# Shaping an antibody against a WXG100 family protein

The target was a WXG100 family type VII secretion target from Acrocarpospora, possibly a single domain of it.

Target sequence: MAETANPMHTALLDLRRRLRAELHVVEQALAKADQDMGGGLVWLGPEARRWRDDLGQRRTQIRRAADRLSIAIEDALAGQPSTVAESMADMYRRQMSGRL

Starting antibody Fv, with its heavy chain (HC) and light chain (LC) each numbered sequentially: VH: DVQLQESGPSLVKPSQTLSLTCSVTGDSKSSDSWSWIRKFPGNRLEYMGFVDNSGNAFYNPSLKSRISITRDTSKNQYYLDLNSVTTEDTATYYCANKRLDYWGQGTLVTVSA VL: DIVLTQSPATLSVTPGNSVSLSCRASQSIMIFLHWYQQKSHESPRLLIKYASRLESGIPSRFSGSGSGTDFTLSINSVETEDFGMYFCQQSLGDLPTFGGGTKLEIK

A model of the two together, with the target as the first chain:
């Protein structure tokens, strides 16, 4: 009966939206940095090659972390109904806003 | 694990309503959302819509004027009604969960005079 | 709607050889691309989710790669049970959409 919107589901949707917006920005910045280093205009020998390889490794690590987080949000959403009983909604509201 | 099975008529006449039932057994959750998908001759797949745990539905805009997806939580069943069918609605109809990782076996529905 | 274009439409291969199947999206779908196999008289079977995550129970000869708009399903050393249809599907948009499929057949 008396079911209402699930605040946890709503919060997860908002988190997903924010993450997707931030990931687009980060990916564009990383692609530009990789392009700039890969252009060869500032190629200065062994140290520049080490920095380029290090940038590539960090870009890969960031992408993997972002993918794991994106998947974790989708899994969390799958575990949350869109509506819940009012008592459960009240519990979630307390958990998210009044932990102290 | 979840098991899904479609049931309903295999032959429907043009202008009638196509009505199918998806029966869900196993470890389904009341929070699950359930989808209908169809596969036309020629292997084209089309997502038709879903219904969530509160009975709210999302429909493919191309079908919105003709489609209804509903559920009966007490029977763990959900239903597809597609109005005013034509021969172009001939397809194999599948039910699935919203994530599309559990699918029924499919049922071929032919629309023919 | 997000359109997924699969190529080639048909791919003939001798068992033991490796193949790659392409799926291209009309706009970026990030990693929200999934691959299905469908054999004759069977339901679609999820192989790979999120572009590269192999589903439990799927042989390791299957792999996926890509992000954004260009995605690839690879089958290393094709086996006779691998012949059938392969579909990609996106879950980024509100309306899930499928590619037109690639038929993998014996050469």
């Amino acid at each position: 009966m008396a079911e209402t919107a699930n605040p946890m589901h709503t919060a997860l949707l908002d988190l997903r939206r924010r993450l997707r917006a931030e990931l687009h920005v980060v990916e564009q910045a990383l692609a530009k940095a990789d392009q700039d280093m890969g252009g060869g205009l500032v190629w200065l020998g062994p140290e520049a090659r080490r920095w380029r390889d290090d940038l590539g490794q960090r870009r890969t690590q960031i992408r993997r972390a972002a993918d794991r987080l994106s998947i974790a949000i989708e899994d969390a959403l799958a575990g949350q109904p869109s509506t819940v009983a009012e008592s459960m909604a009240d519990m979630y509201r307390r958990q998210m806003s009044g932990r102290l | 694990d979840v098991q899904l099975q479609e049931s309903g008529p295999s032959l429907v006449k043009p202008s009638q309503t196509l009505s199918l039932t998806c029966s869900v057994t196993g470890d389904s959750k009341s929070s699950d959302s359930w989808s209908w998908i169809r596969k036309f001759p020629g292997n084209r797949l089309e997502y038709m819509g879903f219904v969530d745990n509160s009975g709210n539905a999302f429909y493919n805009p191309s079908l919105k004027s003709r489609i209804s997806i509903t559920r009966d939580t007490s029977k763990n069943q959900y239903y597809l009604d597609l109005n005013s069918v034509t021969t172009e609605d001939t397809a194999t109809y599948y039910c699935a969960n919203k994530r599309l990782d559990y699918w029924g076996q499919g049922t071929l529905v032919t629309v023919s005079a | 709607d997000i359109v997924l274009t699969q190529s080639p439409a048909t791919l003939s291969v001798t068992p033991g050889n490796s193949v790659s199947l392409s799926c291209r999206a009309s706009q970026s779908i990030m990693i929200f691309l999934h691959w299905y196999q469908q054999k004759s008289h069977e339901s679609p079977r999820l192989l790979i989710k999120y572009a590269s995550r192999l589903e439990s129970g799927i042989p390791s000869r299957f792999s996926g790669s890509g992000s954004g708009t260009d995605f690839t399903l690879s089958i290393n050393s094709v086996e006779t049970e691998d012949f059938g249809m392969y579909f990609c599907q996106q879950s980024l948009g509100d309306l899930p959409t499928f590619g037109g499929g690639t038929k993998l057949e014996i050469k």

All structures and binding effects here were computed from a model's assessment of the interface, not measured.

## 1. HC N53S and LC Y50L

Together, HC N53S and LC Y50L were predicted to diminish binding sharply. HC N53, in CDR-H2, had rested against the target's P81, and LC Y50, in CDR-L2, against its helical I71. Both replacements were smaller and may have covered these nonpolar residues less well, but the mutant could not be placed reliably, and neither swap could be singled out.

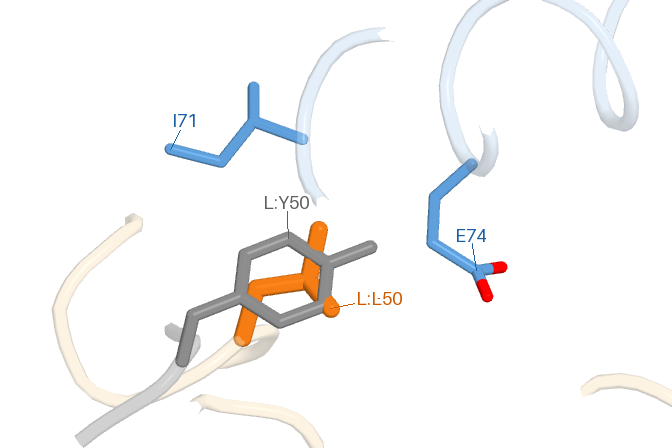
LC Y50L near target I71 and E74, with the old side chain gray, the new one orange and target residues blue. The close-ups each come from a single predicted structure, whose polar contacts are dashed; some don't hold up in repeat predictions, and the text doesn't count them.

## 2. LC F32I

On its own, LC F32I brought a large predicted loss of binding. The CDR-L1 phenylalanine had lain against the target's E74, and without it the model found no convincing pose. The flat ring may have helped to seat the starting design on the helix.

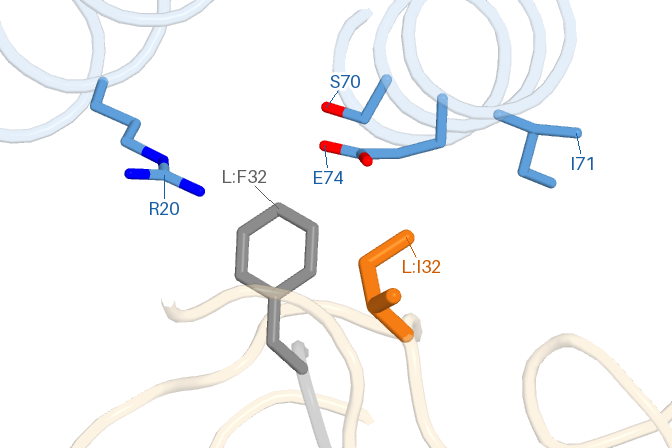
LC F32I with target R20, S70, I71 and E74.

## 3. HC D52N and LC I31L

The mutant carrying HC D52N and LC I31L was predicted to bind far more weakly. HC D52, in CDR-H2, had hydrogen-bonded to the target's S82, while LC I31, in CDR-L1, had packed against its D67 and I71. One swap removed a charge and the other moved a side-chain branch. Either might have spoiled a close fit, but no dependable structure emerged to tell.

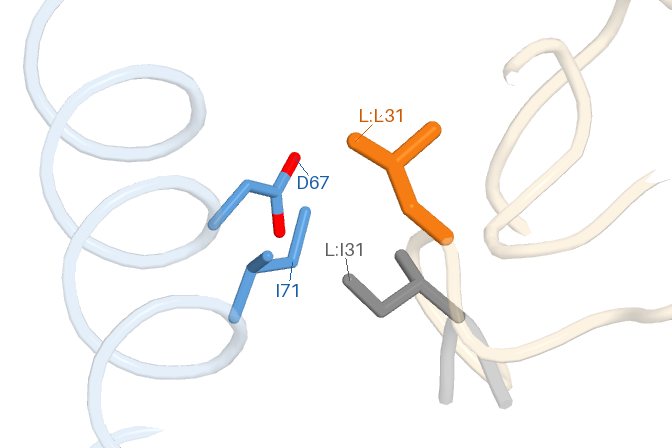
LC I31L beside target D67 and I71.

## 4. HC S31G and LC F32A

Pairing HC S31G with LC F32A was also predicted to diminish binding greatly. HC S31, in CDR-H1, had made no lasting contact, whereas alanine at LC 32 removed the ring that had met the target's E74. That loss was a plausible cause, though glycine could also have loosened CDR-H1, and the pose was uncertain.

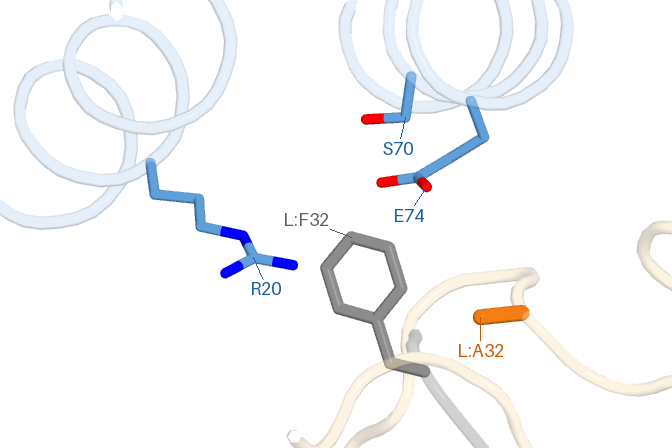
LC F32A with target R20, S70 and E74.

## 5. HC D52T and HC S54G

With HC D52T and HC S54G, predicted binding fell steeply. In CDR-H2, D52 had bonded to the target's S82, and S54 had only grazed its T83. Threonine lacks the carboxylate, a strong hydrogen-bond acceptor, and glycine adds flexibility. No trustworthy pose was available to separate these effects.

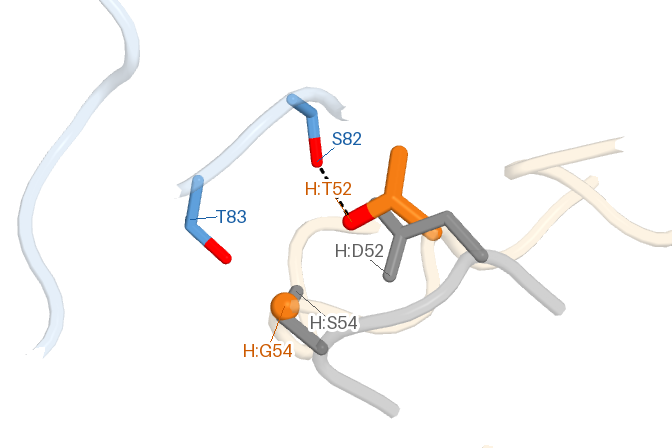
HC D52T and HC S54G near target S82 and T83.

## 6. HC D32P

The single swap HC D32P was predicted to boost binding. The CDR-H1 aspartate had had no consistent partner, but proline nestled against the target's A78, G79, Q80 and P81, where a helix gives way to a loop. A compact, uncharged ring probably suited this surface better than a carboxylate. The mutant became the best design so far.

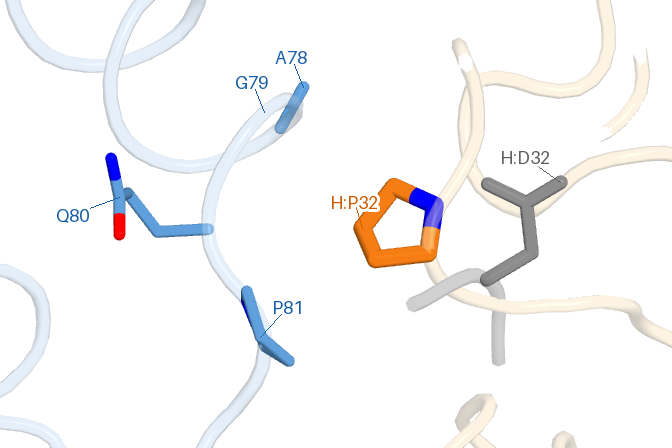
HC D32P against target A78, G79, Q80 and P81.

## 7. HC N56G and LC L92E

Adding HC N56G and LC L92E was predicted to diminish binding severely, and both were dropped. HC N56, in CDR-H2, had hydrogen-bonded to the target's S82 and T83, which glycine has no side chain to do. LC L92, in CDR-L3, had only brushed the target's R20. Glutamate might in principle have paired with that arginine, but the mutant had no credible pose.

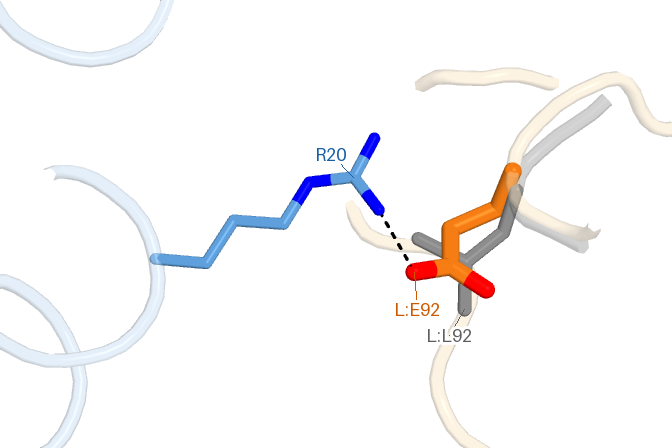
LC L92E near target R20.

## 8. HC R99K and LC L92Y

Predicted binding rose with HC R99K and LC L92Y. In CDR-H3, lysine preserved the arginine's salt bridge to the target's D75 and its packing on A78. The visible change was at LC 92, where tyrosine lay against the target's R20 and bonded to it through the backbone. Aromatic rings are good partners for arginine, although the swaps were not tested apart. Both joined HC P32 in the best design so far.

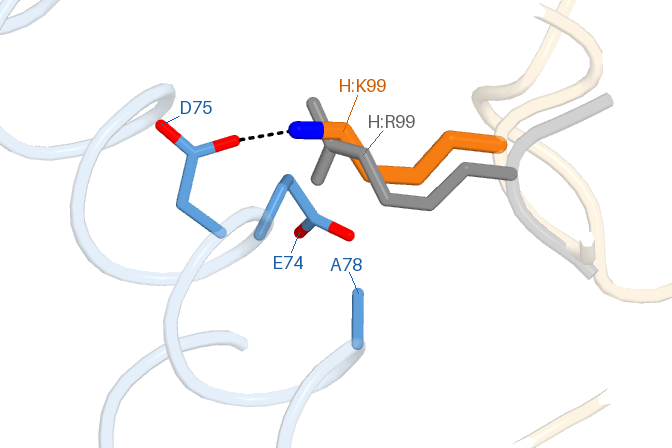
HC R99K with target E74, D75 and A78.

## 9. HC D52W and LC R53W

Two tryptophans, HC D52W and LC R53W, were predicted to diminish binding and were not kept. HC W52 packed on the target's Q80 and P81 but gave up the aspartate's hydrogen bonds to S82. LC W53, in CDR-L2, touched the target's I71, as arginine had.

Elsewhere, LC Y50 gained a hydrogen bond to the target's D75, but HC K99 lost its salt bridge there, and HC S54 lost its bond to the backbone of target T83. Added bulk apparently did not repay the missing polar contacts.

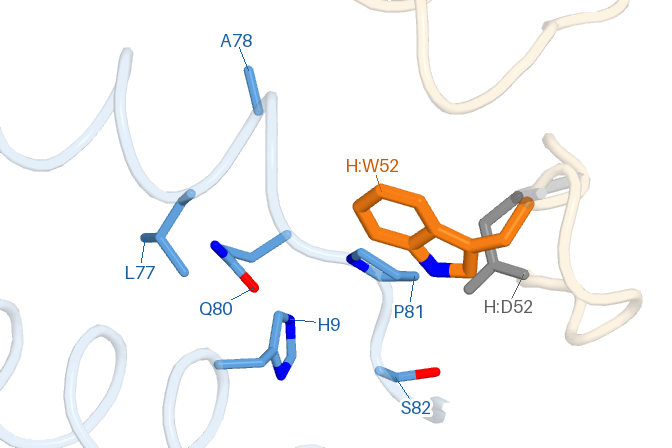
HC D52W near target Q80, P81 and S82.

## 10. LC F32S and LC R53V

LC F32S with LC R53V left predicted binding essentially unchanged, and the best design so far stood. LC F32 had packed on the target's S70 and E74, and LC R53 on its I71, yet neither replacement held a steady contact. The contacts did not explain this tolerance. Perhaps the swaps acquired since mutant 2 had made the ring less necessary.

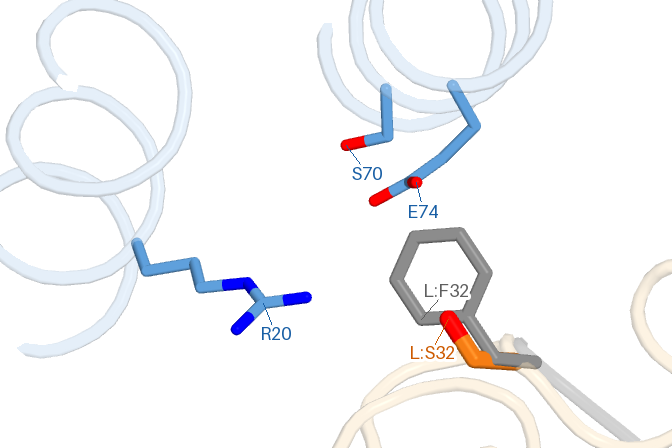
LC F32S with target R20, S70 and E74.

## 11. HC D52R and LC F32L

A large drop in binding was predicted for HC D52R with LC F32L. HC R52 still bonded to the target's S82 but no longer reached its backbone or P81. The neighboring HC S54 lost its bond to the target's T83 backbone, and HC N56 its bonds to S82 and T83.

LC L32 stayed on the target's E74 but left S70, while LC M30 and LC Y50 gained packing on target L23 and E74, respectively. The long, positive arginine seemed the likelier cause, since the lost bonds clustered around it. Neither swap was retained.

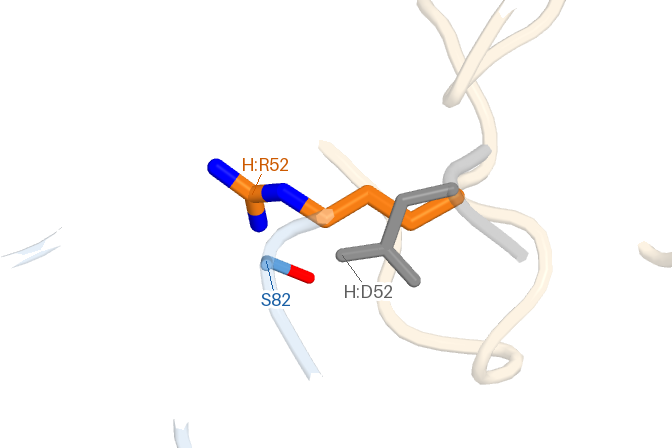
HC D52R near target S82, with the old binder laid onto the new pose.

## 12. HC S54D and HC N56I

Combining HC S54D and HC N56I was predicted to diminish binding drastically. HC S54 had bonded to the target's E3 and T83 backbone. Aspartate still packed on and bonded to T83, but brought a like charge close to E3. HC I56 made none of the asparagine's bonds to the target's S82 and T83, and HC D52 slipped off its P81 and S82 backbone. Repulsion and lost hydrogen bonds may both have contributed, and the mutant was set aside.

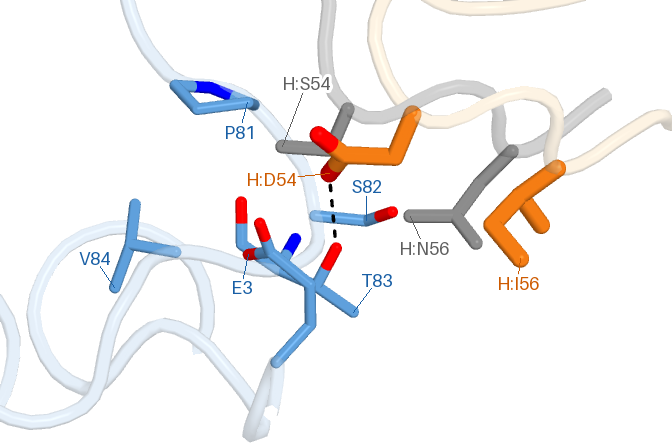
HC S54D and HC N56I with target E3, P81, S82 and T83.

## 13. LC I31H and LC F32K

For LC I31H with LC F32K, the prediction was much weaker binding, so neither was adopted. The original residues had covered the target's D67, S70, I71 and E74. Despite the acids there, histidine and lysine yielded no reliable pose, hinting that this helix face valued nonpolar packing over added positive charge.

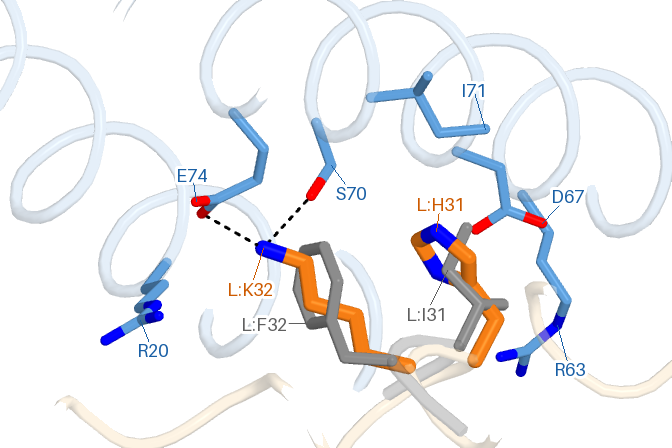
LC I31H and LC F32K near target D67, S70, I71 and E74.

## 14. HC P32S and LC D94E

HC P32S and LC D94E made no clear difference to predicted binding and were not carried forward. HC P32, by now packing only on the target's G79, gave way to a serine that bonded to the backbone of target A78. In CDR-L3, LC D94 had skimmed the target's R16, and glutamate found no steady partner. The result suggested that another small, neutral residue could serve at HC 32.

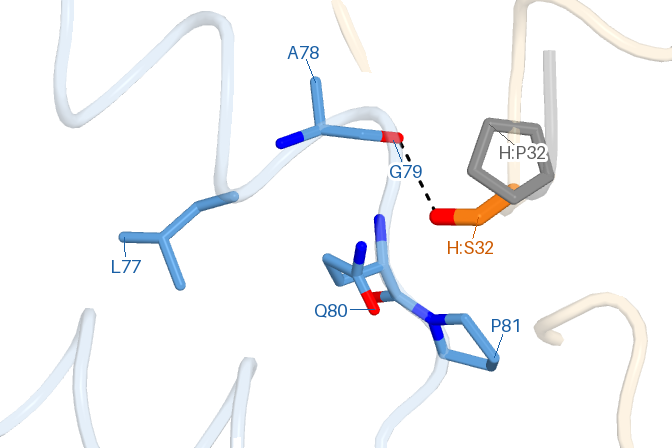
HC P32S near target A78, G79, Q80 and P81.

## 15. HC D52E and LC F32I

HC D52E together with LC F32I was predicted to boost binding, and both were kept. Glutamate preserved the contact with the target's P81 and the bonds to S82, including its backbone, and added packing on S82. LC I32 touched the target's E74 but not S70. HC P32 regained the target's Q80 and P81, and HC K98 met its A78, although HC S54 lost its backbone bond to target T83 and HC K99 its salt bridge to target D75.

The longer acid may have allowed a snugger fit, but it was never tested alone. LC F32I had been very costly in mutant 2, so its effect apparently depended on the rest of the design.

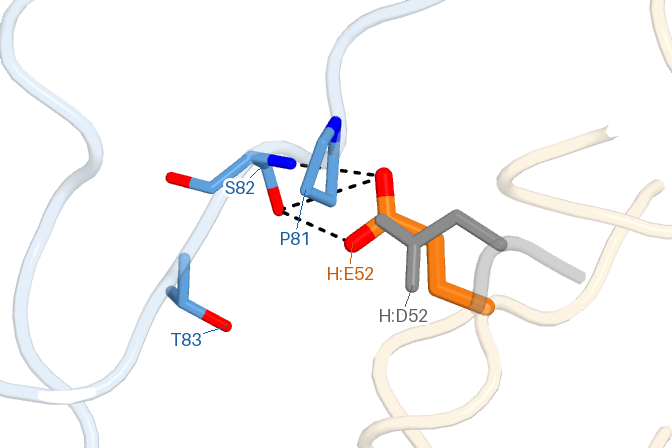
HC D52E with target P81, S82 and T83.

## What the target wants from a binder

Mutant 15 was the best design overall, with a confidently modelled interface and far stronger predicted binding than the start. It carried HC D32P, D52E and R99K, and LC F32I and L92Y.

Final sequence: VH: DVQLQESGPSLVKPSQTLSLTCSVTGDSKSSPSWSWIRKFPGNRLEYMGFVENSGNAFYNPSLKSRISITRDTSKNQYYLDLNSVTTEDTATYYCANKKLDYWGQGTLVTVSA VL: DIVLTQSPATLSVTPGNSVSLSCRASQSIMIILHWYQQKSHESPRLLIKYASRLESGIPSRFSGSGSGTDFTLSINSVETEDFGMYFCQQSYGDLPTFGGGTKLEIK

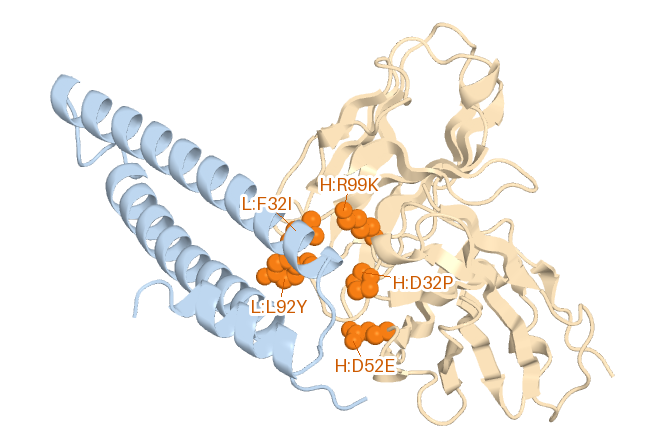
The whole final complex, with the target pale blue, the binder pale orange and the side chains that differ from the start as orange spheres.

At the target's P81 to T83 loop, the predictions favored a carboxylate at HC 52 and asparagine at HC 56, both hydrogen-bonding to S82. Beside the target's A78 to P81, they favored a small, neutral residue at HC 32, with HC K98 and K99 resting on A78.

Along the target's D67 to D75 helix face, the favored arrangement was nonpolar packing by LC I31 and I32, with LC Y50 covering I71 and bonding to D75. LC 32 and 53 tolerated smaller residues once other contacts were in place. On the target's other helix, LC Y92 offered a ring to R20, LC M30 packed on L23, and LC D94 formed a salt bridge with R16.

The predictions argued against removing the acid at HC 52, stripping the amide from HC 56, placing a negative charge near the target's E3, or putting histidine and lysine at LC 31 and 32. These cautions all came from paired swaps, so they apply most firmly to the combinations tried.